Designing a minibinder against ribonuclease 3

A phenylalanine ringed by binder side chains is the landmark of this site on ribonuclease 3, an RNA-cutting enzyme, here from the Bacteroidota/Chlorobiota group. The binder has two helices and 63 residues. Every structure and binding effect below is computed, and however plausible, none has been measured.

Target sequence: MVKNFFDLLYNGLYRFSSSGKSKNLNIEANNPNSFEFFREERKKQIQEKLGISIKNQNYFDEALIHRSYLHLLPKGLYQSNERLEFLGDSVLGFIVTEYLFHKYPNLPEGELTKIRSWLVNKHSLSVVAKKLEIDKLLLISFSTAKTLDRSGETILSDALEAIIAAIYLDSGYNAVKKFVTQTLIPLLKEEDVLQDKNYKSILMETVQAEGKSAPTYEVLEEEGPPHDKTFRVGVYVDNILLATGTGRSKKEAEQKAAKNALEIRDMKKKNKGEENGTAGLRKK

Starting binder: DLEKLIEEYEVAVIALANAVNEAKESGDSDEEELEELVKMWGEVARKLFKLAQEYRRRQREKR

A model of the two together, with the target as the first chain:
């Protein structure tokens, strides 16, 4: 057991060695108890947990090394995952931006930026990393491992970005795009994109794109005691009432009025677009 | 217990990594000695990794 484990790490040492004498550390791959056998076991775990195929395992070995583990390694042999994280941040950002651009062609840049920021934050990435069990694959010091439950979001999110870079370097853009689409994008719920606070902006952009005047909002009714008021608001374009909405505040009622105006517009588009077979936004 | 065992293995892995570094820098060790040190480091590091995986599995189950 112990002697064969030496062989498991020998090829990793050779790859990262700066001495040039690492050629004397080469291990032939035909011994079933060699370092190659452990590398195959680790490769299997990585492929199984991430749902991917690996060509060059060295990218993934590096992606899973936190800086706290460096003093457990022979000097100069390995790097921490920080450079891979740097690359992965850019790769991830591009994939998500491209996805949002095509998914939501009618949303303005400001709203796309807000959605991207929500989706590619440390918390979201740590949720994905935990679901993939990346915490079980990480090489980190024990003192650092004991803090994963309290302050591990950064460690896990950074590791996921490093893994994204590893997939990109190993298998190219289409492979890493598939990975992100399958693991991160599903966190984005359609209801969250179409929240009340976004509808006024969407209606403004929609109406102005049609060459019409900006929407105006008027309070039509105000009911209830001071601590539990209900407002009913109408939204108008060119003095035509498009819809009404209700809420506990004027802002909430305005957002609901804008939402209702867009929904009426979408219903009209669905009736006409049914001939084209185009799917509209689905409501839950 | 598992935490104490992990701490003991971690100390051993660090000591072996340092021994490899000293052997490389001094040049006094022959290639066979360096090879054995690297083998020992790798064997203990693998065991530490499996113990660490088990620890993290138990921590997730406690939630």

That phenylalanine is target F142, met by binder E3, I6, E7, E10 and Y55. The binder's first helix also runs along target H71 to K75, while its second reaches target F38 and D135 to I140. Each step edits the binder and is compared with the template, the best design so far.

Problem 1. Does the variant with A17P, E36P and R56Y hold the target more tightly?

Solution. Seemingly not; its predicted grip loosens greatly, and no reliable pose emerges. In the template, binder A17 rests on target L73 and P74, E36 has no steady partner, and R56 hydrogen-bonds to the backbone of target D135 and L138. A proline in each helix probably disrupts the fold, though the tyrosine may share the blame.

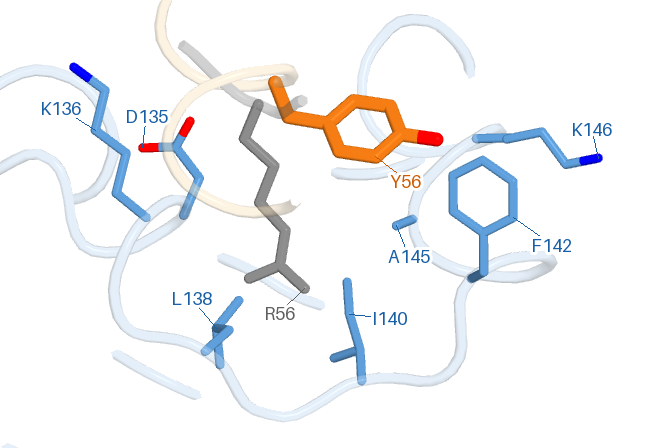
R56Y laid onto the earlier pose near target D135, L138 and I140, with the old side chain gray, the new one orange and target residues blue. These views use one predicted model apiece and draw its polar contacts as dashes; the text follows the consensus of the predictions, so the two can differ.

Problem 2. What verdict would you give K47I?

Solution. Favourable; predicted binding goes up, and this becomes the template. Binder K47, in the second helix, only grazes target F5, and isoleucine has no steady contact. The pose shifts, bringing binder Y9 against target L13, so the benefit may be indirect.

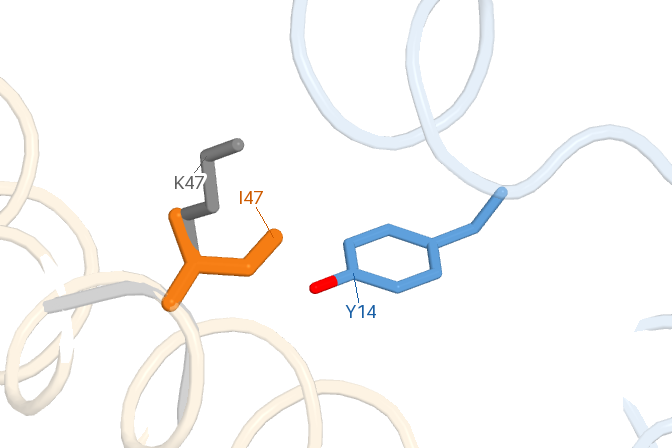
K47I near target Y14, with the old binder laid onto the new pose.

Problem 3. Characterise the effect of F49H on binding.

Solution. Very unfavourable: predicted binding suffers heavily. Binder F49, in the second helix, lies against target F38, R42, L137 and L139. Histidine keeps the leucines and hydrogen-bonds to the backbone of target K136, but leaves F38 and R42. The pose moves, and binder Q53 loses its bond to target Q45. This template may depend on the larger, greasier ring.

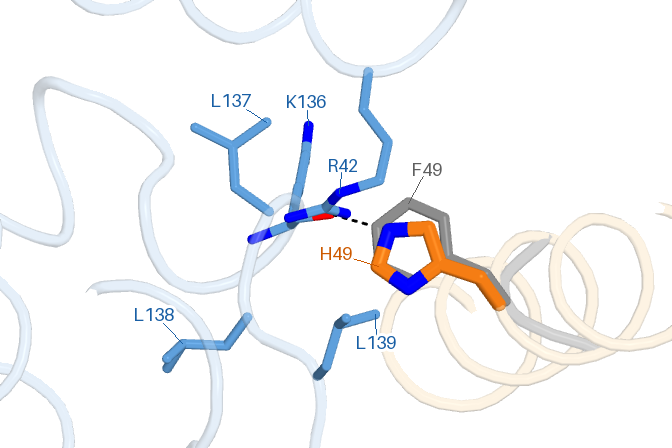
F49H among target R42, K136, L137 and L139, with the old binder laid onto the new pose.

Problem 4. What's the verdict on E7R with E43G?

Solution. Unfavourable, with weaker binding predicted. Arginine at binder position 7 still touches target F142 but puts a positive charge near target K146. Glycine replaces an unengaged glutamate and forms a backbone hydrogen bond with target N33. The binder shifts, losing bonds to target Q45 and L138. Charge repulsion is a plausible cause, though it is not tested alone.

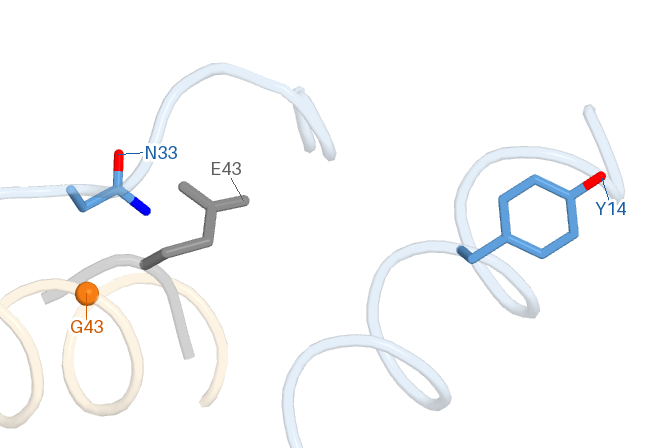
E43G near target Y14 and N33.

Problem 5. Assess whether V20I damages binding.

Solution. It doesn't; predicted binding is stable, and the template stays. Both side chains at this first-helix position lean on target P74. The pose adjusts, but the extra methyl group finds no new partner.

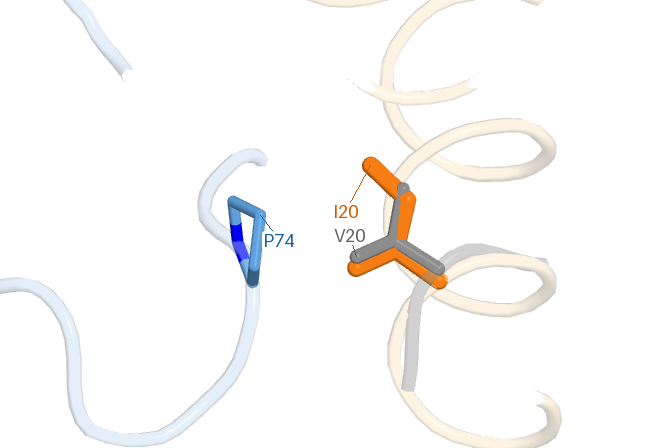
V20I beside target P74, with the old binder laid onto the new pose.

Problem 6. Does the E32N variant hold the target more tightly?

Solution. Seemingly not; its modelled grip stays similar. Neither side chain at this second-helix position engages the target steadily, which may be why removing the charge matters little.

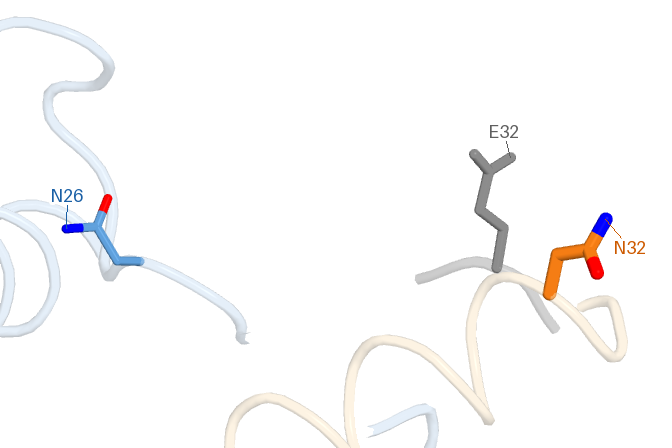
E32N near target N26.

Problem 7. What verdict would you give R46Y with L48F?

Solution. Favourable; predicted binding rises, and both edits join the template. Binder L48 hardly reaches target L72, whereas phenylalanine packs against both L72 and F142. Tyrosine at binder position 46 keeps arginine's contact with target F38, but gives up F37 and a salt bridge to E41. In the shifted pose, binder R56 gains a salt bridge to target D135. Filling the hydrophobic space beside F142 is an attractive explanation, but the two edits cannot be separated.

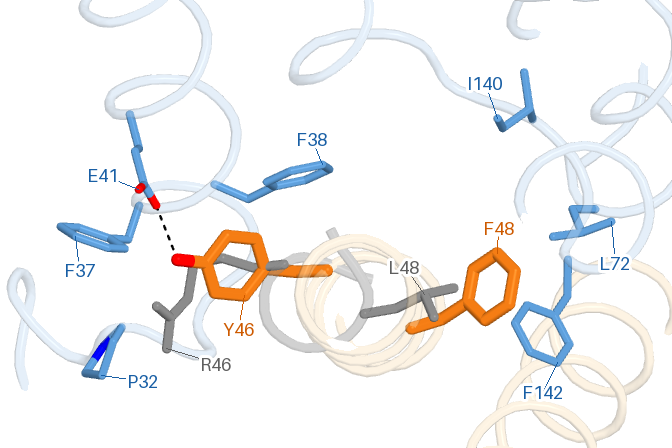
R46Y and L48F among target F37, F38, E41, L72 and F142.

Problem 8. Characterise the combined effect of K39N, E43G and V44A.

Solution. Favourable: computed binding improves, and all three are carried forward. Binder K39 merely brushes target F35, while asparagine hydrogen-bonds to the backbone of target P32, S34 and F35. Glycine gives up most of binder E43's packing on target N33 and S34, and position 44 grazes target L9 either way. As the pose shifts, binder V38 and A45 settle on target F35 and F38, respectively.

Asparagine's amide suits exposed backbone, and smaller neighbours may let the helix approach, but credit belongs to the set. E43G also appears in the weaker variant of step 4, so it is no guarantee of a gain.

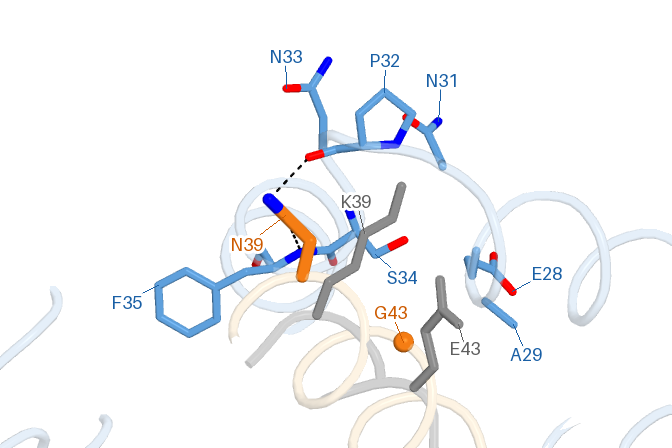
K39N and E43G beside target P32, N33, S34 and F35.

Problem 9. What's the verdict on E8S with I14L?

Solution. Neutral. Predicted binding is about the same. Serine drops binder E8's salt bridge to target R15. Leucine at binder position 14 keeps target H71 but leaves L72, which binder A17 now touches, perhaps compensating.

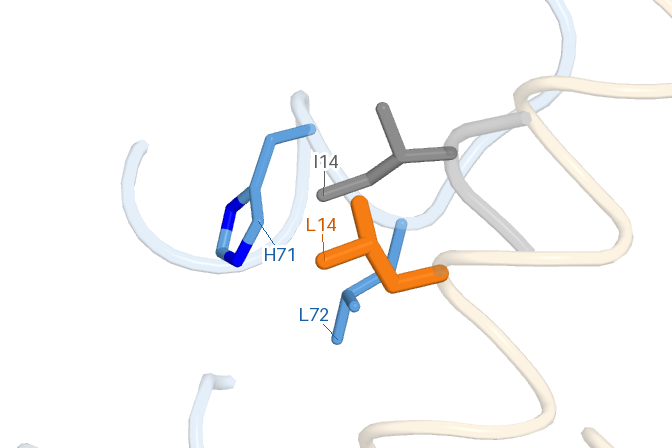
I14L beside target H71 and L72.

Problem 10. Assess whether E8I, V38I and A45S together damage binding.

Solution. They don't; modelled binding holds steady. Binder position 8 trades its bridge to target R15 for packing on target L9. Binder I38 meets target F35 less well than valine does, and S45 keeps alanine's contact with target F38. Again, the R15 bridge looks dispensable.

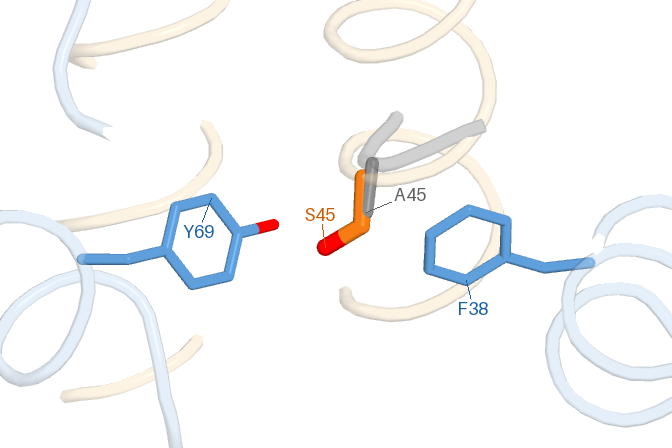
A45S near target F38 and Y69.

Problem 11. Does the variant with L5Y and R60M hold the target more tightly?

Solution. Seemingly not; its predicted grip stays similar. Binder Y5 keeps leucine's packing on target R15 and F16 and adds a hydrogen bond to R15. Methionine loses binder R60's bridge to target D135 and bond to the K130 backbone, but removes a positive charge near target K136. Gains and losses may cancel.

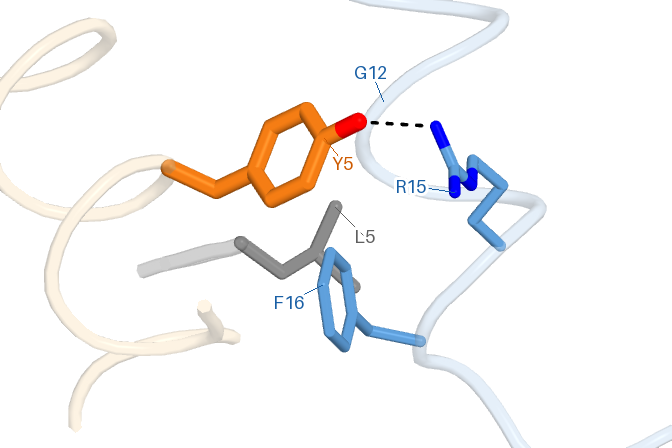
L5Y beside target G12, R15 and F16.

Problem 12. What verdict would you give K4E with I6V?

Solution. Neutral; predicted binding is flat. Binder position 4 has no steady partner with either charge, and valine at position 6 still reaches target F142. A smaller branched side chain seems sufficient there.

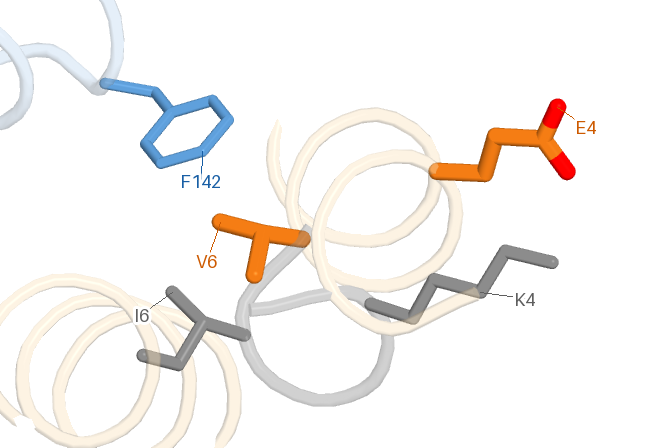
I6V and K4E near target F142.

Problem 13. Characterise the effect of A19E with Q59R.

Solution. Neutral: computed binding is essentially unaltered. Arginine turns binder Q59's faint contact with target D149 into a salt bridge, while glutamate loses binder A19's packing on target F5. The new bridge may be offset by that loss, or be worth little in water.

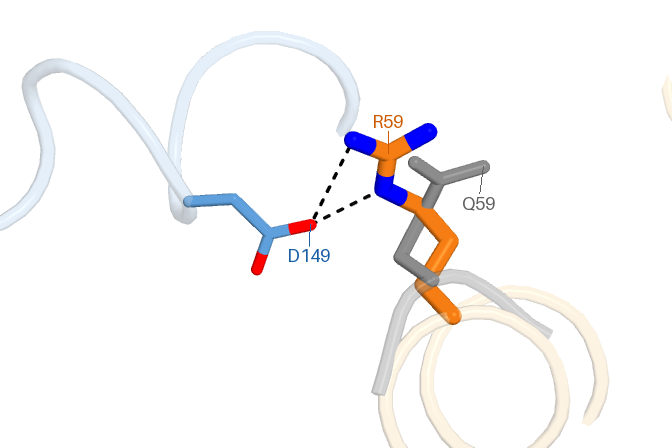
Q59R beside target D149.

Problem 14. What's the verdict on E3D, A15R and A17E together?

Solution. Unfavourable, with far weaker binding predicted and no trustworthy pose. In the template's first helix, E3 touches target F142, A15 meets target F5, and A17 sits against target L73 and P74. Long, charged side chains probably fit poorly where alanines face hydrophobic surfaces, though no single edit can be blamed.

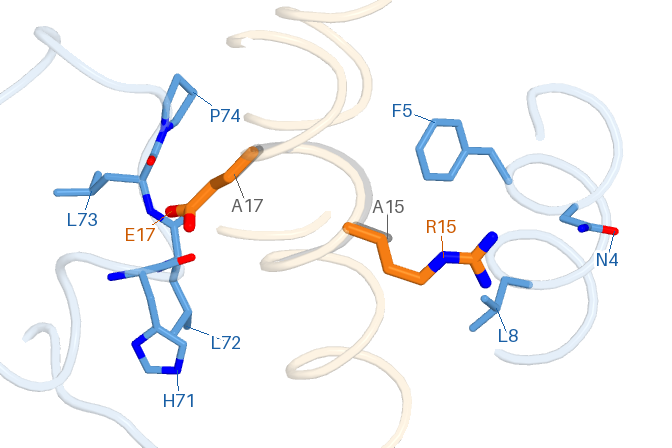
A17E and A15R laid onto the earlier pose near target F5, L73 and P74.

Problem 15. Assess whether E10M, R56L and R63I together damage binding.

Solution. They do; predicted binding suffers severely, and the complex cannot be placed with confidence. Binder E10 packs on target L72 and F142 and hydrogen-bonds to the F142 backbone. Binder R56 bridges to target D135 and D149, and R63, in the tail, also pairs with D149. Hydrophobic replacements cannot supply these polar links, which plausibly explains the drop without showing which matters most.

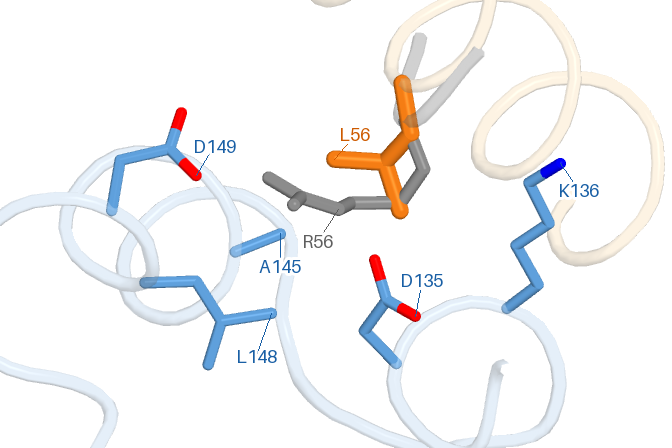
R56L laid onto the earlier pose near target D135, L148 and D149.

Problem 16. Does F49H, made on the current template, tighten the hold on the target?

Solution. Seemingly not; the predicted grip stays similar. Histidine again bonds to the backbone of target K136 and keeps L137, while losing F38, R42 and L139. Since the same edit is very costly in step 3, lost packing alone cannot explain both outcomes. Contacts acquired in steps 7 and 8 may make the binder less dependent on F49.

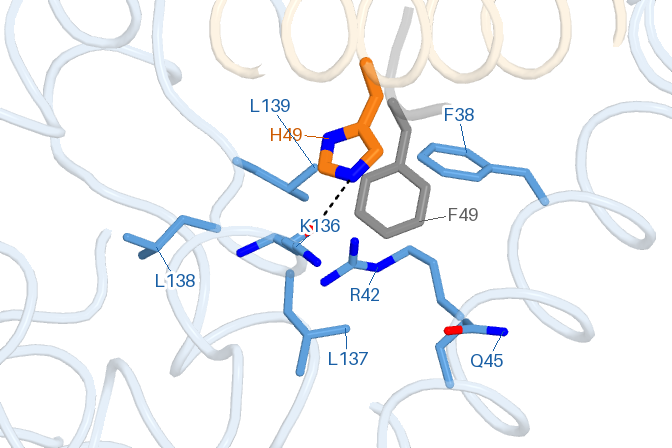
F49H among target F38, R42, K136, L137 and L139.

Problem 17. What verdict would you give I14V?

Solution. Neutral; expected binding is flat. Valine keeps target L72 but no longer reaches H71, the reverse of leucine in step 9. Binder position 14 apparently tolerates several aliphatic shapes.

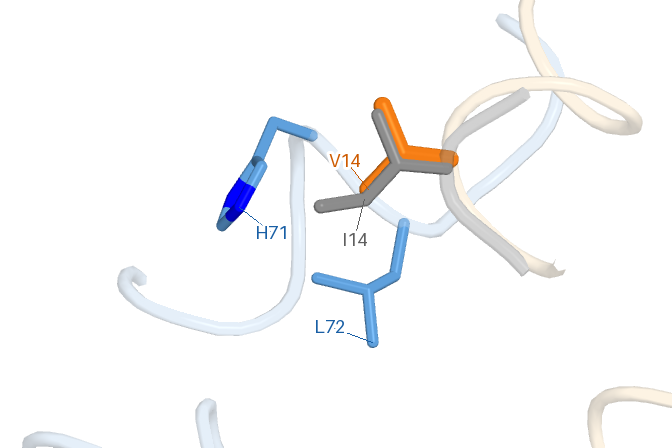
I14V beside target H71 and L72.

The best design is the template from step 8, carrying K39N, E43G, V44A, R46Y, K47I and L48F. It is predicted to bind far better than the starting design, with a confidently modelled interface.

Final binder: DLEKLIEEYEVAVIALANAVNEAKESGDSDEEELEELVNMWGGAAYIFFKLAQEYRRRQREKR

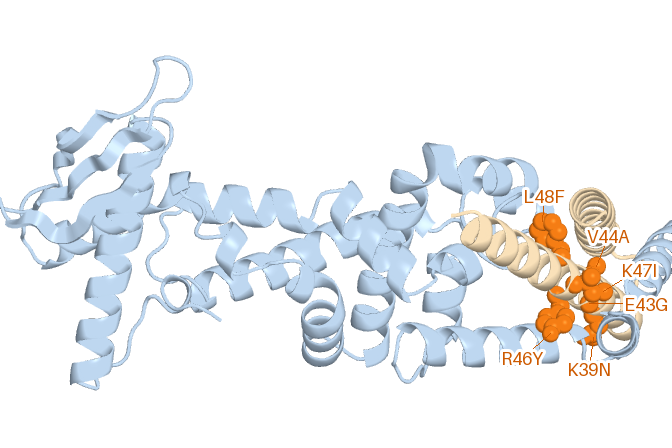
The final complex, with the target pale blue, the binder pale orange and side chains that differ from the start as orange spheres.

The predictions favour a hydrophobic centre: binder F48 against target L72 and F142, Y46 and F49 around target F38, and the unedited W41 beside target L73 and P74. Isoleucine is preferred to lysine at binder position 47, and ends up against target L13. Phenylalanine is the safer choice at 49, although the later template tolerates histidine.

Around that centre, they favour binder N39, accompanied by small residues at 43 and 44, for the backbone of target P32 to F35. They also favour keeping binder E10 for the F142 backbone, E7 near target K146, and R56 and R63 facing the target's aspartates. Binder positions 6, 14 and 20 accept modest aliphatic changes.

The models argue against prolines within the helices, bulky charges at binder positions 15 and 17, a positive charge beside target K146, and replacing the polar anchors with hydrophobic residues. Each of these warnings comes from combined edits, so it is firmer for the combination than for any one position.